Design review: a nanobody against a Halothiobacillus SirA family protein

The target is a SirA family protein from Halothiobacillus, and the sequence used may be a single domain of it.

Target sequence: MEVIDARGLRCPMPLLRARRFLSTIAPGEVVQIWATDLGAPADFEAYCAQTGHELIGVEREAAAPEFFKITLAKCS

The binder is a nanobody (VHH) of 114 residues, numbered sequentially along the chain rather than by an antibody scheme.

Starting design: QVQLQESGGGLVQAGGSLRLSCAASGSDTSNDAMGWYRQAPGKQREFVAISYLGRTDYAGSVKGRFTISRDNAKNTVYLQMNSLEPEDTAVYYCNVDTDTPDYWGQGTQVTVSA

Here is the predicted structure of the unmutated complex.
């Protein structure tokens, strides 16, 4: 599983990073985005609904600072 | 291929307003990030504003004064610049991020006089 570190980036930059990476992988493959922007979970939910990618889950990681781990799979 | 054409630049007094336009041709850009950057003489190109999937962001120095908007039917992005200051003087560039290389316009000059 590949990780895209988008911590410190503001909306919509985490989405752009994810989109660019998703263009390089095969359908069904999984990627995880790390983001600190509080709006990122909602952004990725909408992004997956619009694109057909599967939003597998959102986890909050206890670190300094805390961040989201947003996991999704590329649609077929 | 995407071609970008900026317009709307010019000379304006401090406190004034300008509206920049960037028309894209060659393909539909509705699902691409479109944005504005600027470069003042002797400085590096800096981020101004971006729009992607209904979300926007701005550089801190322009937030509250500049507004980015899009008309997807015309394949065009706009930058409304209000309360202009001499420090906003720069060449303004339109950008489209399409996954394979960024496309840039040739730029439009904005000059704000005291």
């Amino acid at each position: 599983m590949e990780v895209i570190d988008a911590r410190g980036l503001r909306c919509p930059m985490p989405l752009l990073r994810a989109r660019r990476f998703l263009s390089t992988i095969a359908p069904g493959e999984v990627v995880q985005i790390w983001a600190t922007d509080l709006g990122a979970p909602a952004d990725f939910e909408a992004y997956c609904a619009q694109t057909g990618h599967e939003l597998i889950g959102v986890e909050r990681e206890a670190a300094a600072p805390e961040f989201f781990k947003i996991t999704l799979a590329k649609c077929s | 291929q995407v071609q970008l054409q900026e317009s709307g630049g010019g000379l304006v007094q401090a406190g004034g307003s300008l509206r920049l336009s960037c028309a894209a041709s060659g393909s539909d850009t509705s699902n691409d990030a479109m944005g504005w950057y600027r470069q003042a003489p002797g400085k590096q190109r800096e981020f101004v504003a971006i729009s992607y999937l209904g979300r926007t962001d701005y550089a801190g120095s322009v937030k509250g004064r500049f507004t980015i908007s899009r008309d997807n039917a015309k394949n065009t992005v706009y930058l409304q610049m209000n309360s202009l200051e001499p420090e906003d003087t720069a060449v303004y560039y339109c950008n489209v991020d399409t996954d394979t290389p960024d496309y840039w316009g040739q730029g439009t000059q904005v000059t704000v006089s005291a």

The site on the target is mostly helical. It runs from a loop holding Arg10, Cys11 and Pro12 into a helix carrying Met13, Leu15, Leu16, Arg19, Arg20 and Ser23, and also takes in Asp43, Tyr47 and Gln50 on another helical stretch.

Every structure and binding outcome here is computed, and none is measured. Each mutant is built on the best design so far, called the current lead, and compared with it. The first lead is the starting design, which has no reliably predicted pose on the target.

1. The mutant with Tyr52→Glu in CDR2 and Asp102→Gln in CDR3 shows a loss in predicted affinity. One mutation replaces an aromatic ring with an acid, and the other removes a negative charge. Neither design docks convincingly, so there are no contacts to explain the result, and the starting design stays.

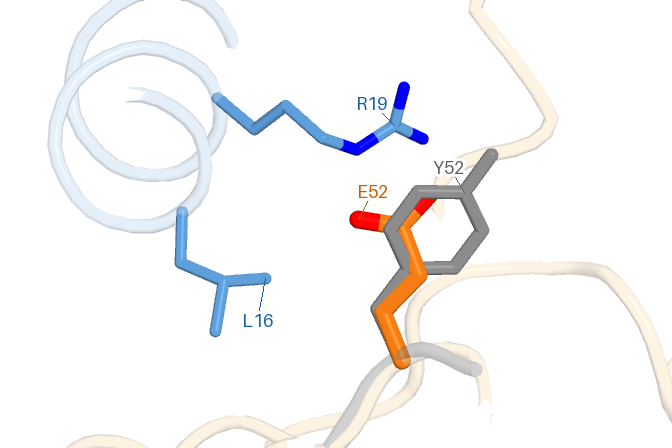
Tyr52→Glu near target Leu16 and Arg19, with the old binder laid onto the new pose; in the close-ups, old side chains are gray, new ones orange and target residues blue. Throughout, dashed lines are the polar contacts of just the one model drawn; a bond that most other predictions lack is treated as absent in the text.

2. With Asp32→Tyr in CDR1, Tyr52→Met and Asp97→Met in CDR3 installed, the nanobody is predicted to be an inferior binder. Two acids give way to larger uncharged residues, and position 52 trades its ring for a flexible chain. The pose remains uncertain, and the mutations are dropped.

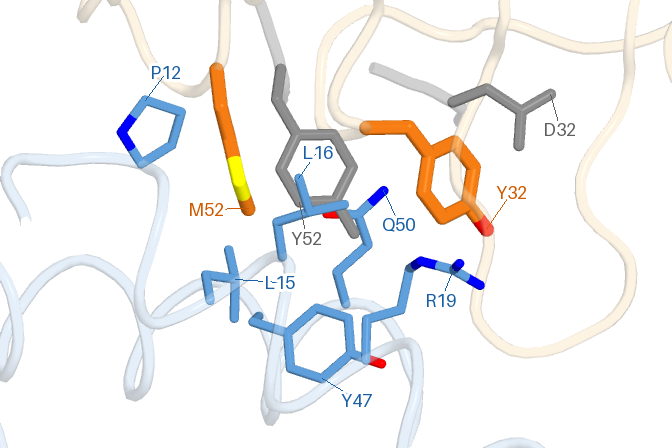
Tyr52→Met and Asp32→Tyr, with target Pro12, Leu15, Leu16, Arg19, Tyr47 and Gln50.

3. The computed outcome for Asp97→Phe and Asp99→Ile, relative to the current lead, is a loss. Making CDR3 more hydrophobic does not settle the pose. Giving up acids may be costly against an arginine-rich site, but there are no dependable contacts to confirm this.

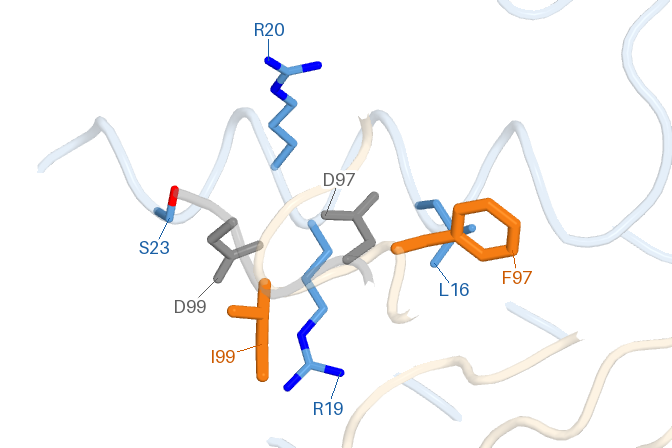
Asp97→Phe and Asp99→Ile, with target Leu16, Arg19, Arg20 and Ser23.

4. Tyr52→Arg alone lowers predicted affinity. The position now holds a long, positively charged side chain, and the placement on the target is still unresolved. The starting design remains the current lead.

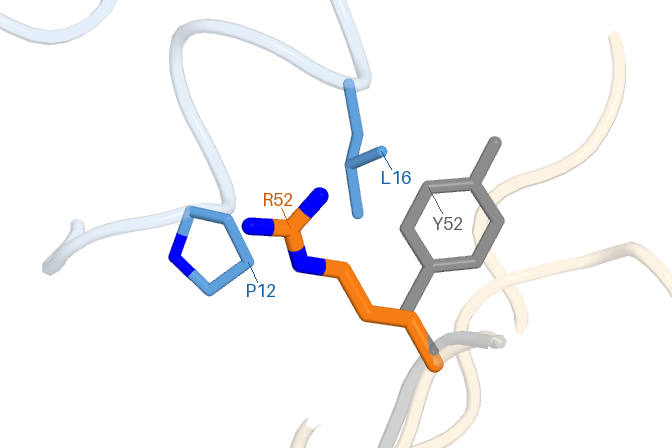
Tyr52→Arg near target Pro12 and Leu16, with the old binder laid onto the new pose.

5. With Ala33→Gly in CDR1 and Tyr52→Phe installed, the nanobody is predicted to be a superior binder. A credible pose appears, in which Phe52 lies against target Pro12, Leu15, Leu16 and Arg19, while Gly33 only grazes Leu16. A nonpolar ring suits this patch of proline, leucines and the hydrocarbon stem of an arginine. Losing the tyrosine hydroxyl may ease burial, and losing the alanine methyl may make room, but their contributions cannot be separated. Both are carried forward in the new lead.

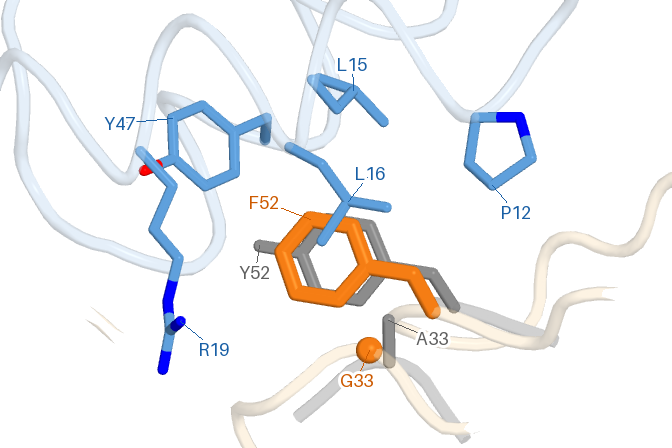
Tyr52→Phe and Ala33→Gly, with target Pro12, Leu15, Leu16, Arg19 and Tyr47.

6. For Asp102→Trp, the predicted outcome against the current lead is a loss. Asp102 forms a salt bridge with target Arg20, whereas tryptophan simply rests against that arginine. The charge pair appears to be worth more than the added bulk, and Asp102 stays.

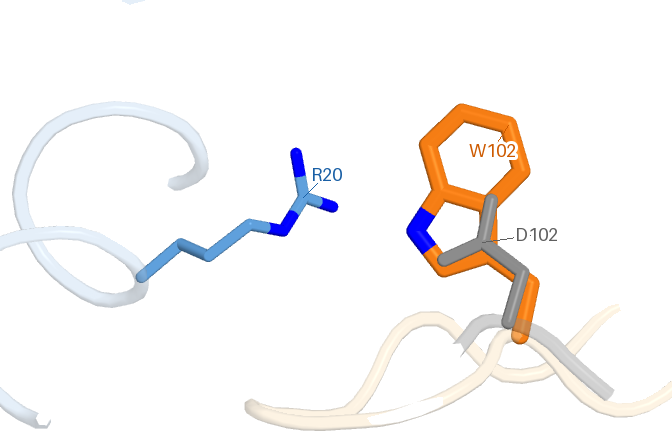
Asp102→Trp beside target Arg20.

7. The combination of Phe52→Ile, Leu53→Phe and Asp102→Lys gives a large loss in predicted affinity. The mutant no longer docks reliably. It gives up the ring on the leucine patch, enlarges the CDR2 residue that sits against target Tyr47, and puts a positive charge where an acid pairs with target Arg20. Any of these could be responsible, and none is kept.

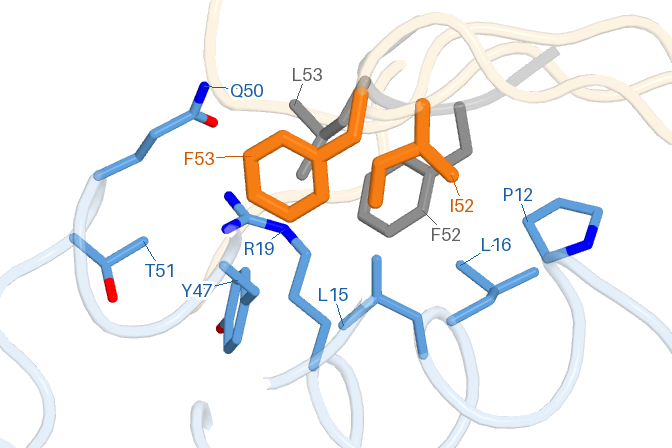
Phe52→Ile and Leu53→Phe, with target Pro12, Leu15, Leu16, Arg19, Tyr47, Gln50 and Thr51.

8. With Tyr58→Ile in CDR2 and Asp97→Pro installed, the model predicts an inferior binder. No dependable pose remains. In the current lead, Tyr58 makes a backbone hydrogen bond to target Arg10, while Asp97 contacts Leu16, makes a backbone hydrogen bond to Arg19 and forms a salt bridge with Arg20. Proline has no charge or amide hydrogen and constrains the loop, so it is a plausible cause, though position 58 may contribute.

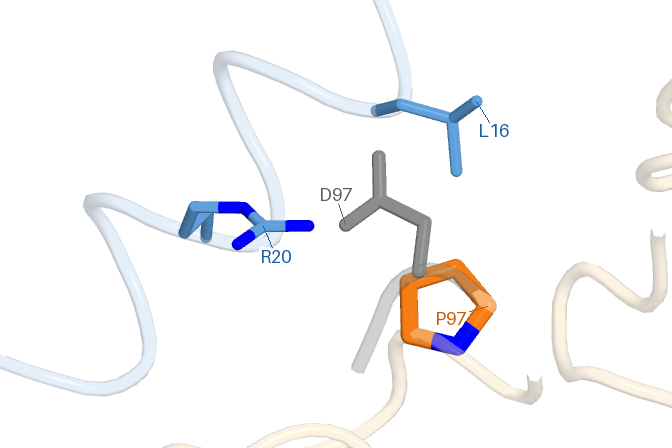
Asp97→Pro, with target Leu16 and Arg20.

9. The computed outcome for Gly54→Arg in CDR2, with Asp99→Glu and Pro101→Glu in CDR3, is a gain. Position 54 has no persistent target contact before or after. Asp99 has a salt bridge with target Arg19 and touches Ser23; the longer Glu99 instead lies along Arg19 and makes backbone hydrogen bonds to Arg20 and Ser23. Glu101 brushes Arg20, where proline has no lasting contact. A better-seated, more acidic CDR3 may explain the gain, but no mutation is isolated. All three enter the current lead.

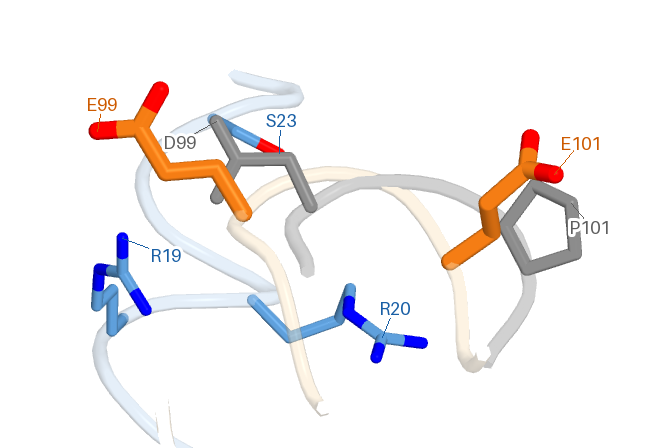
Asp99→Glu and Pro101→Glu, with target Arg19, Arg20 and Ser23.

10. Phe52→Met together with Thr98→Lys cuts predicted affinity sharply. The pose becomes uncertain, so neither the Phe52 packing nor the backbone hydrogen bond from Thr98 to target Arg20 can be relied on. Methionine lacks the ring's flat, rigid face, and lysine brings positive charge toward an arginine. Either could do the damage, and both are dropped.

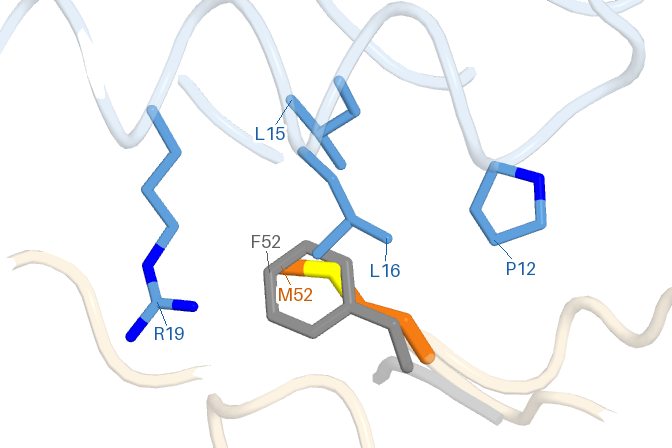
Phe52→Met, with target Pro12, Leu15, Leu16 and Arg19.

11. With Thr100→Glu installed in CDR3, the nanobody is predicted to be a roughly equivalent binder. Threonine skims target Arg20 and Ser23, and glutamate skims only Arg20. An extra acid at the margin, forming no salt bridge, seems to add little. The current lead keeps Thr100.

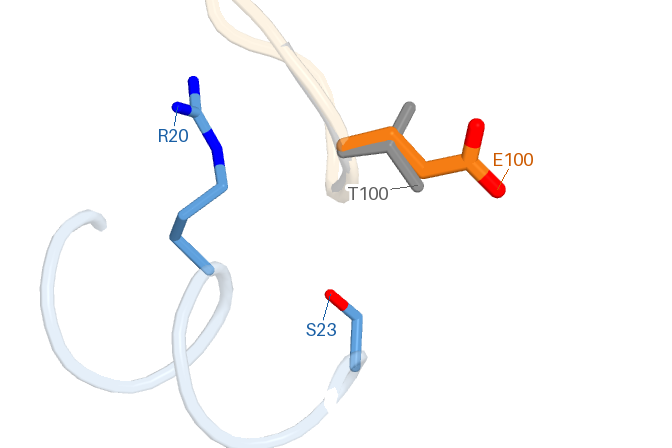
Thr100→Glu, with target Arg20 and Ser23.

12. The predicted outcome for Ile50→Tyr in CDR2 is a large loss against the current lead. Ile50 nestles against target Pro12, Met13 and Leu16, and the mutant has no trustworthy pose. This single mutation suggests a snug hydrophobic fit that cannot take a larger ring with a polar tip. Ile50 stays.

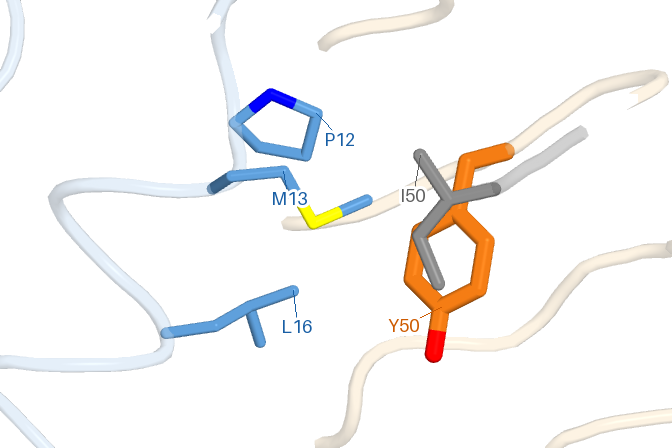
Ile50→Tyr, with target Pro12, Met13 and Leu16.

13. Glu101→Gln leaves predicted affinity about level. Both side chains make only glancing contact with target Arg20. Since the shape is nearly preserved, the charge at 101 appears dispensable and is unlikely to account for the gain in mutant 9. The current lead is unchanged.

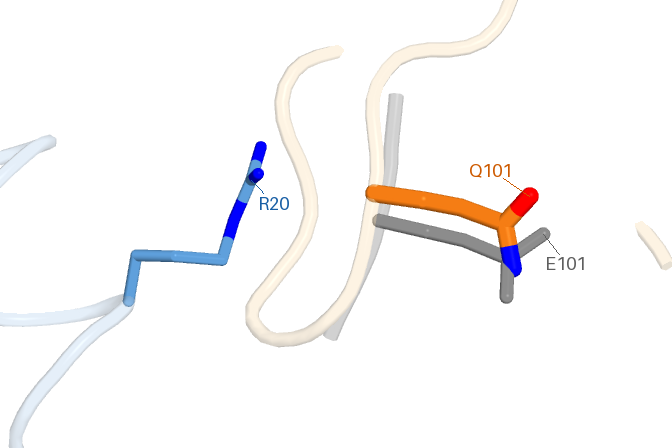
Glu101→Gln beside target Arg20.

14. With Phe52→Met and Glu99→Asp installed, the nanobody is predicted to be a far inferior binder. It cannot be placed with confidence, which puts both the ring's packing and Glu99's contacts with target Arg19, Arg20 and Ser23 in doubt. Asp99 is compatible with a pose in mutant 5, and Met52 also appears in mutant 10, so suspicion falls on methionine. The shorter acid may still share the cost, and neither is kept.

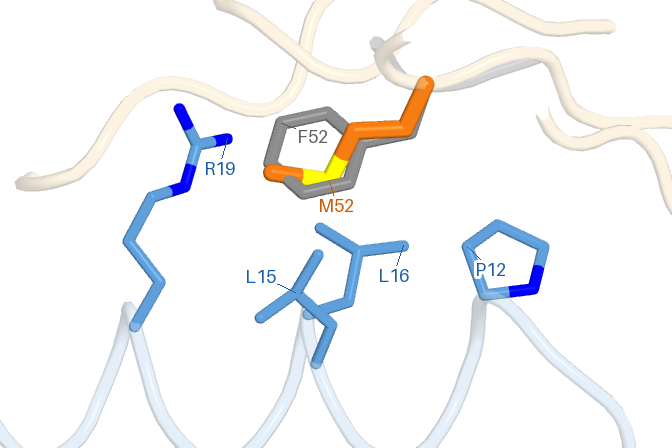
Phe52→Met, with target Pro12, Leu15, Leu16 and Arg19.

15. For Phe52→Tyr, Glu99→Asp and Glu101→Pro, the computed outcome is a large loss. All three restore starting residues, and the mutant still docks. Tyr52 covers target Pro12, Leu15, Leu16 and Arg19 just as phenylalanine does. Asp99 regains its salt bridge with Arg19 and rests on Ser23 but lacks Glu99's backbone hydrogen bonds, and Pro101 falls away from Arg20. The contacts do not fully explain so large a drop, which may combine a hydroxyl on a nonpolar patch with a less well-seated CDR3. The current lead stands.

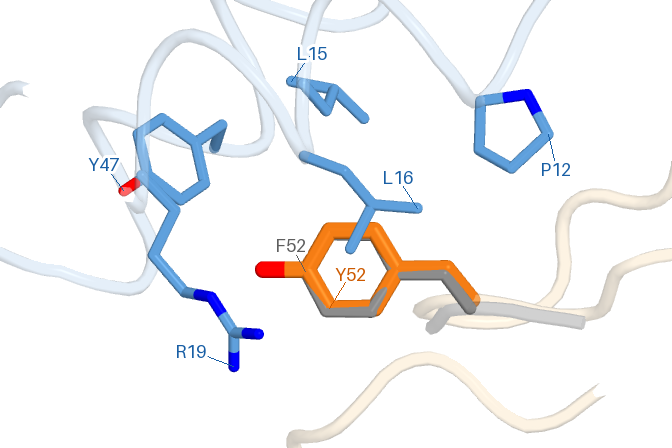
Phe52→Tyr, with target Pro12, Leu15, Leu16, Arg19 and Tyr47.

16. The mutant with Asp57→Asn in CDR2, Thr98→Gly and Glu99→Ile shows a large loss in predicted affinity. Its pose is unresolved. In the current lead, Asp57 lies against target Arg10 and forms a salt bridge with it, which neutral asparagine cannot do. Glycine may also loosen CDR3 where it meets Arg20, and isoleucine removes another acid. The causes are confounded, and all three are dropped.

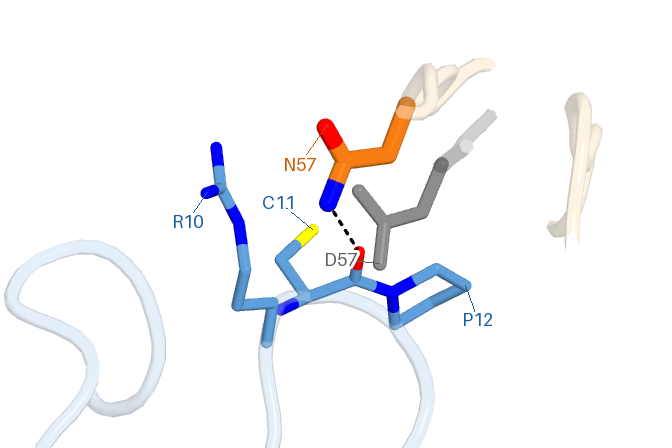
Asp57→Asn, with target Arg10, Cys11 and Pro12.

17. With Arg55→Lys installed in CDR2, the nanobody is predicted to be a superior binder. Arginine touches target Cys11 and Asp43 and forms a salt bridge with the latter. Lysine keeps these contacts and adds packing against Leu15. Its slimmer chain probably fits closer to the hydrophobic patch while still supplying the positive charge. The mutation is kept.

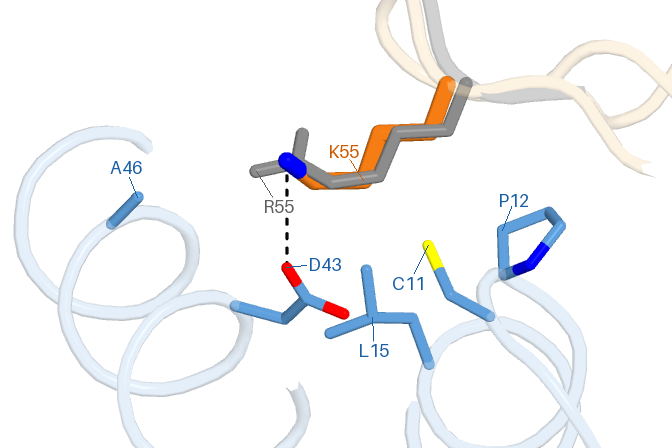
Arg55→Lys, with target Cys11, Pro12, Leu15, Asp43 and Ala46.

Mutant 17 is the best design overall, carrying Ala33→Gly, Tyr52→Phe, Gly54→Arg, Arg55→Lys, Asp99→Glu and Pro101→Glu. Its predicted binding is far better than that of the starting design, although confidence in the modelled interface is only moderate.

Final design: QVQLQESGGGLVQAGGSLRLSCAASGSDTSNDGMGWYRQAPGKQREFVAISFLRKTDYAGSVKGRFTISRDNAKNTVYLQMNSLEPEDTAVYYCNVDTETEDYWGQGTQVTVSA

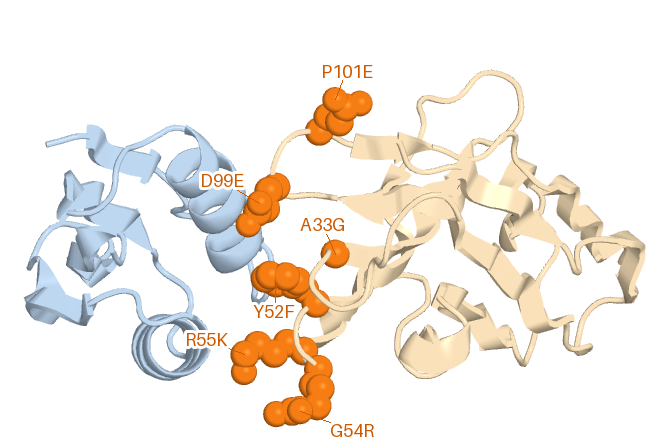
The final complex, with the target pale blue, the binder pale orange and the side chains that differ from the start shown as orange spheres.

The predictions favor a hydrophobic center over target Pro12, Met13, Leu15 and Leu16. On the binder, that means a compact aliphatic residue at 50 and an aromatic ring at 52, with phenylalanine the best supported, though only ever tested alongside other mutations. Framework Phe47 covers target Met13, and Leu53 meets target Tyr47.

Around that center, they favor complementary charges. Binder Lys55 pairs with target Asp43, Asp57 with Arg10, Asp32 with Arg19, and Asp97 and Asp102 with Arg20. Of these, only positions 55 and 102 are tested singly. Backbone hydrogen bonds link binder Tyr58 to target Arg10, Asn31 to Arg19, and CDR3 residues 97 to 99 to the stretch from Arg19 to Ser23, with glutamate the apparent preference at 99. Glu101 also makes one to Arg20 in the final model, but charge at 100 or 101 seems to matter little.

The clearest things to avoid are tyrosine at 50 and tryptophan in place of Asp102. The predictions also disfavor every mutant with a non-aromatic residue at 52, and the combinations that strip acids from 32, 57, 97 or 99 or set a lysine beside target Arg20.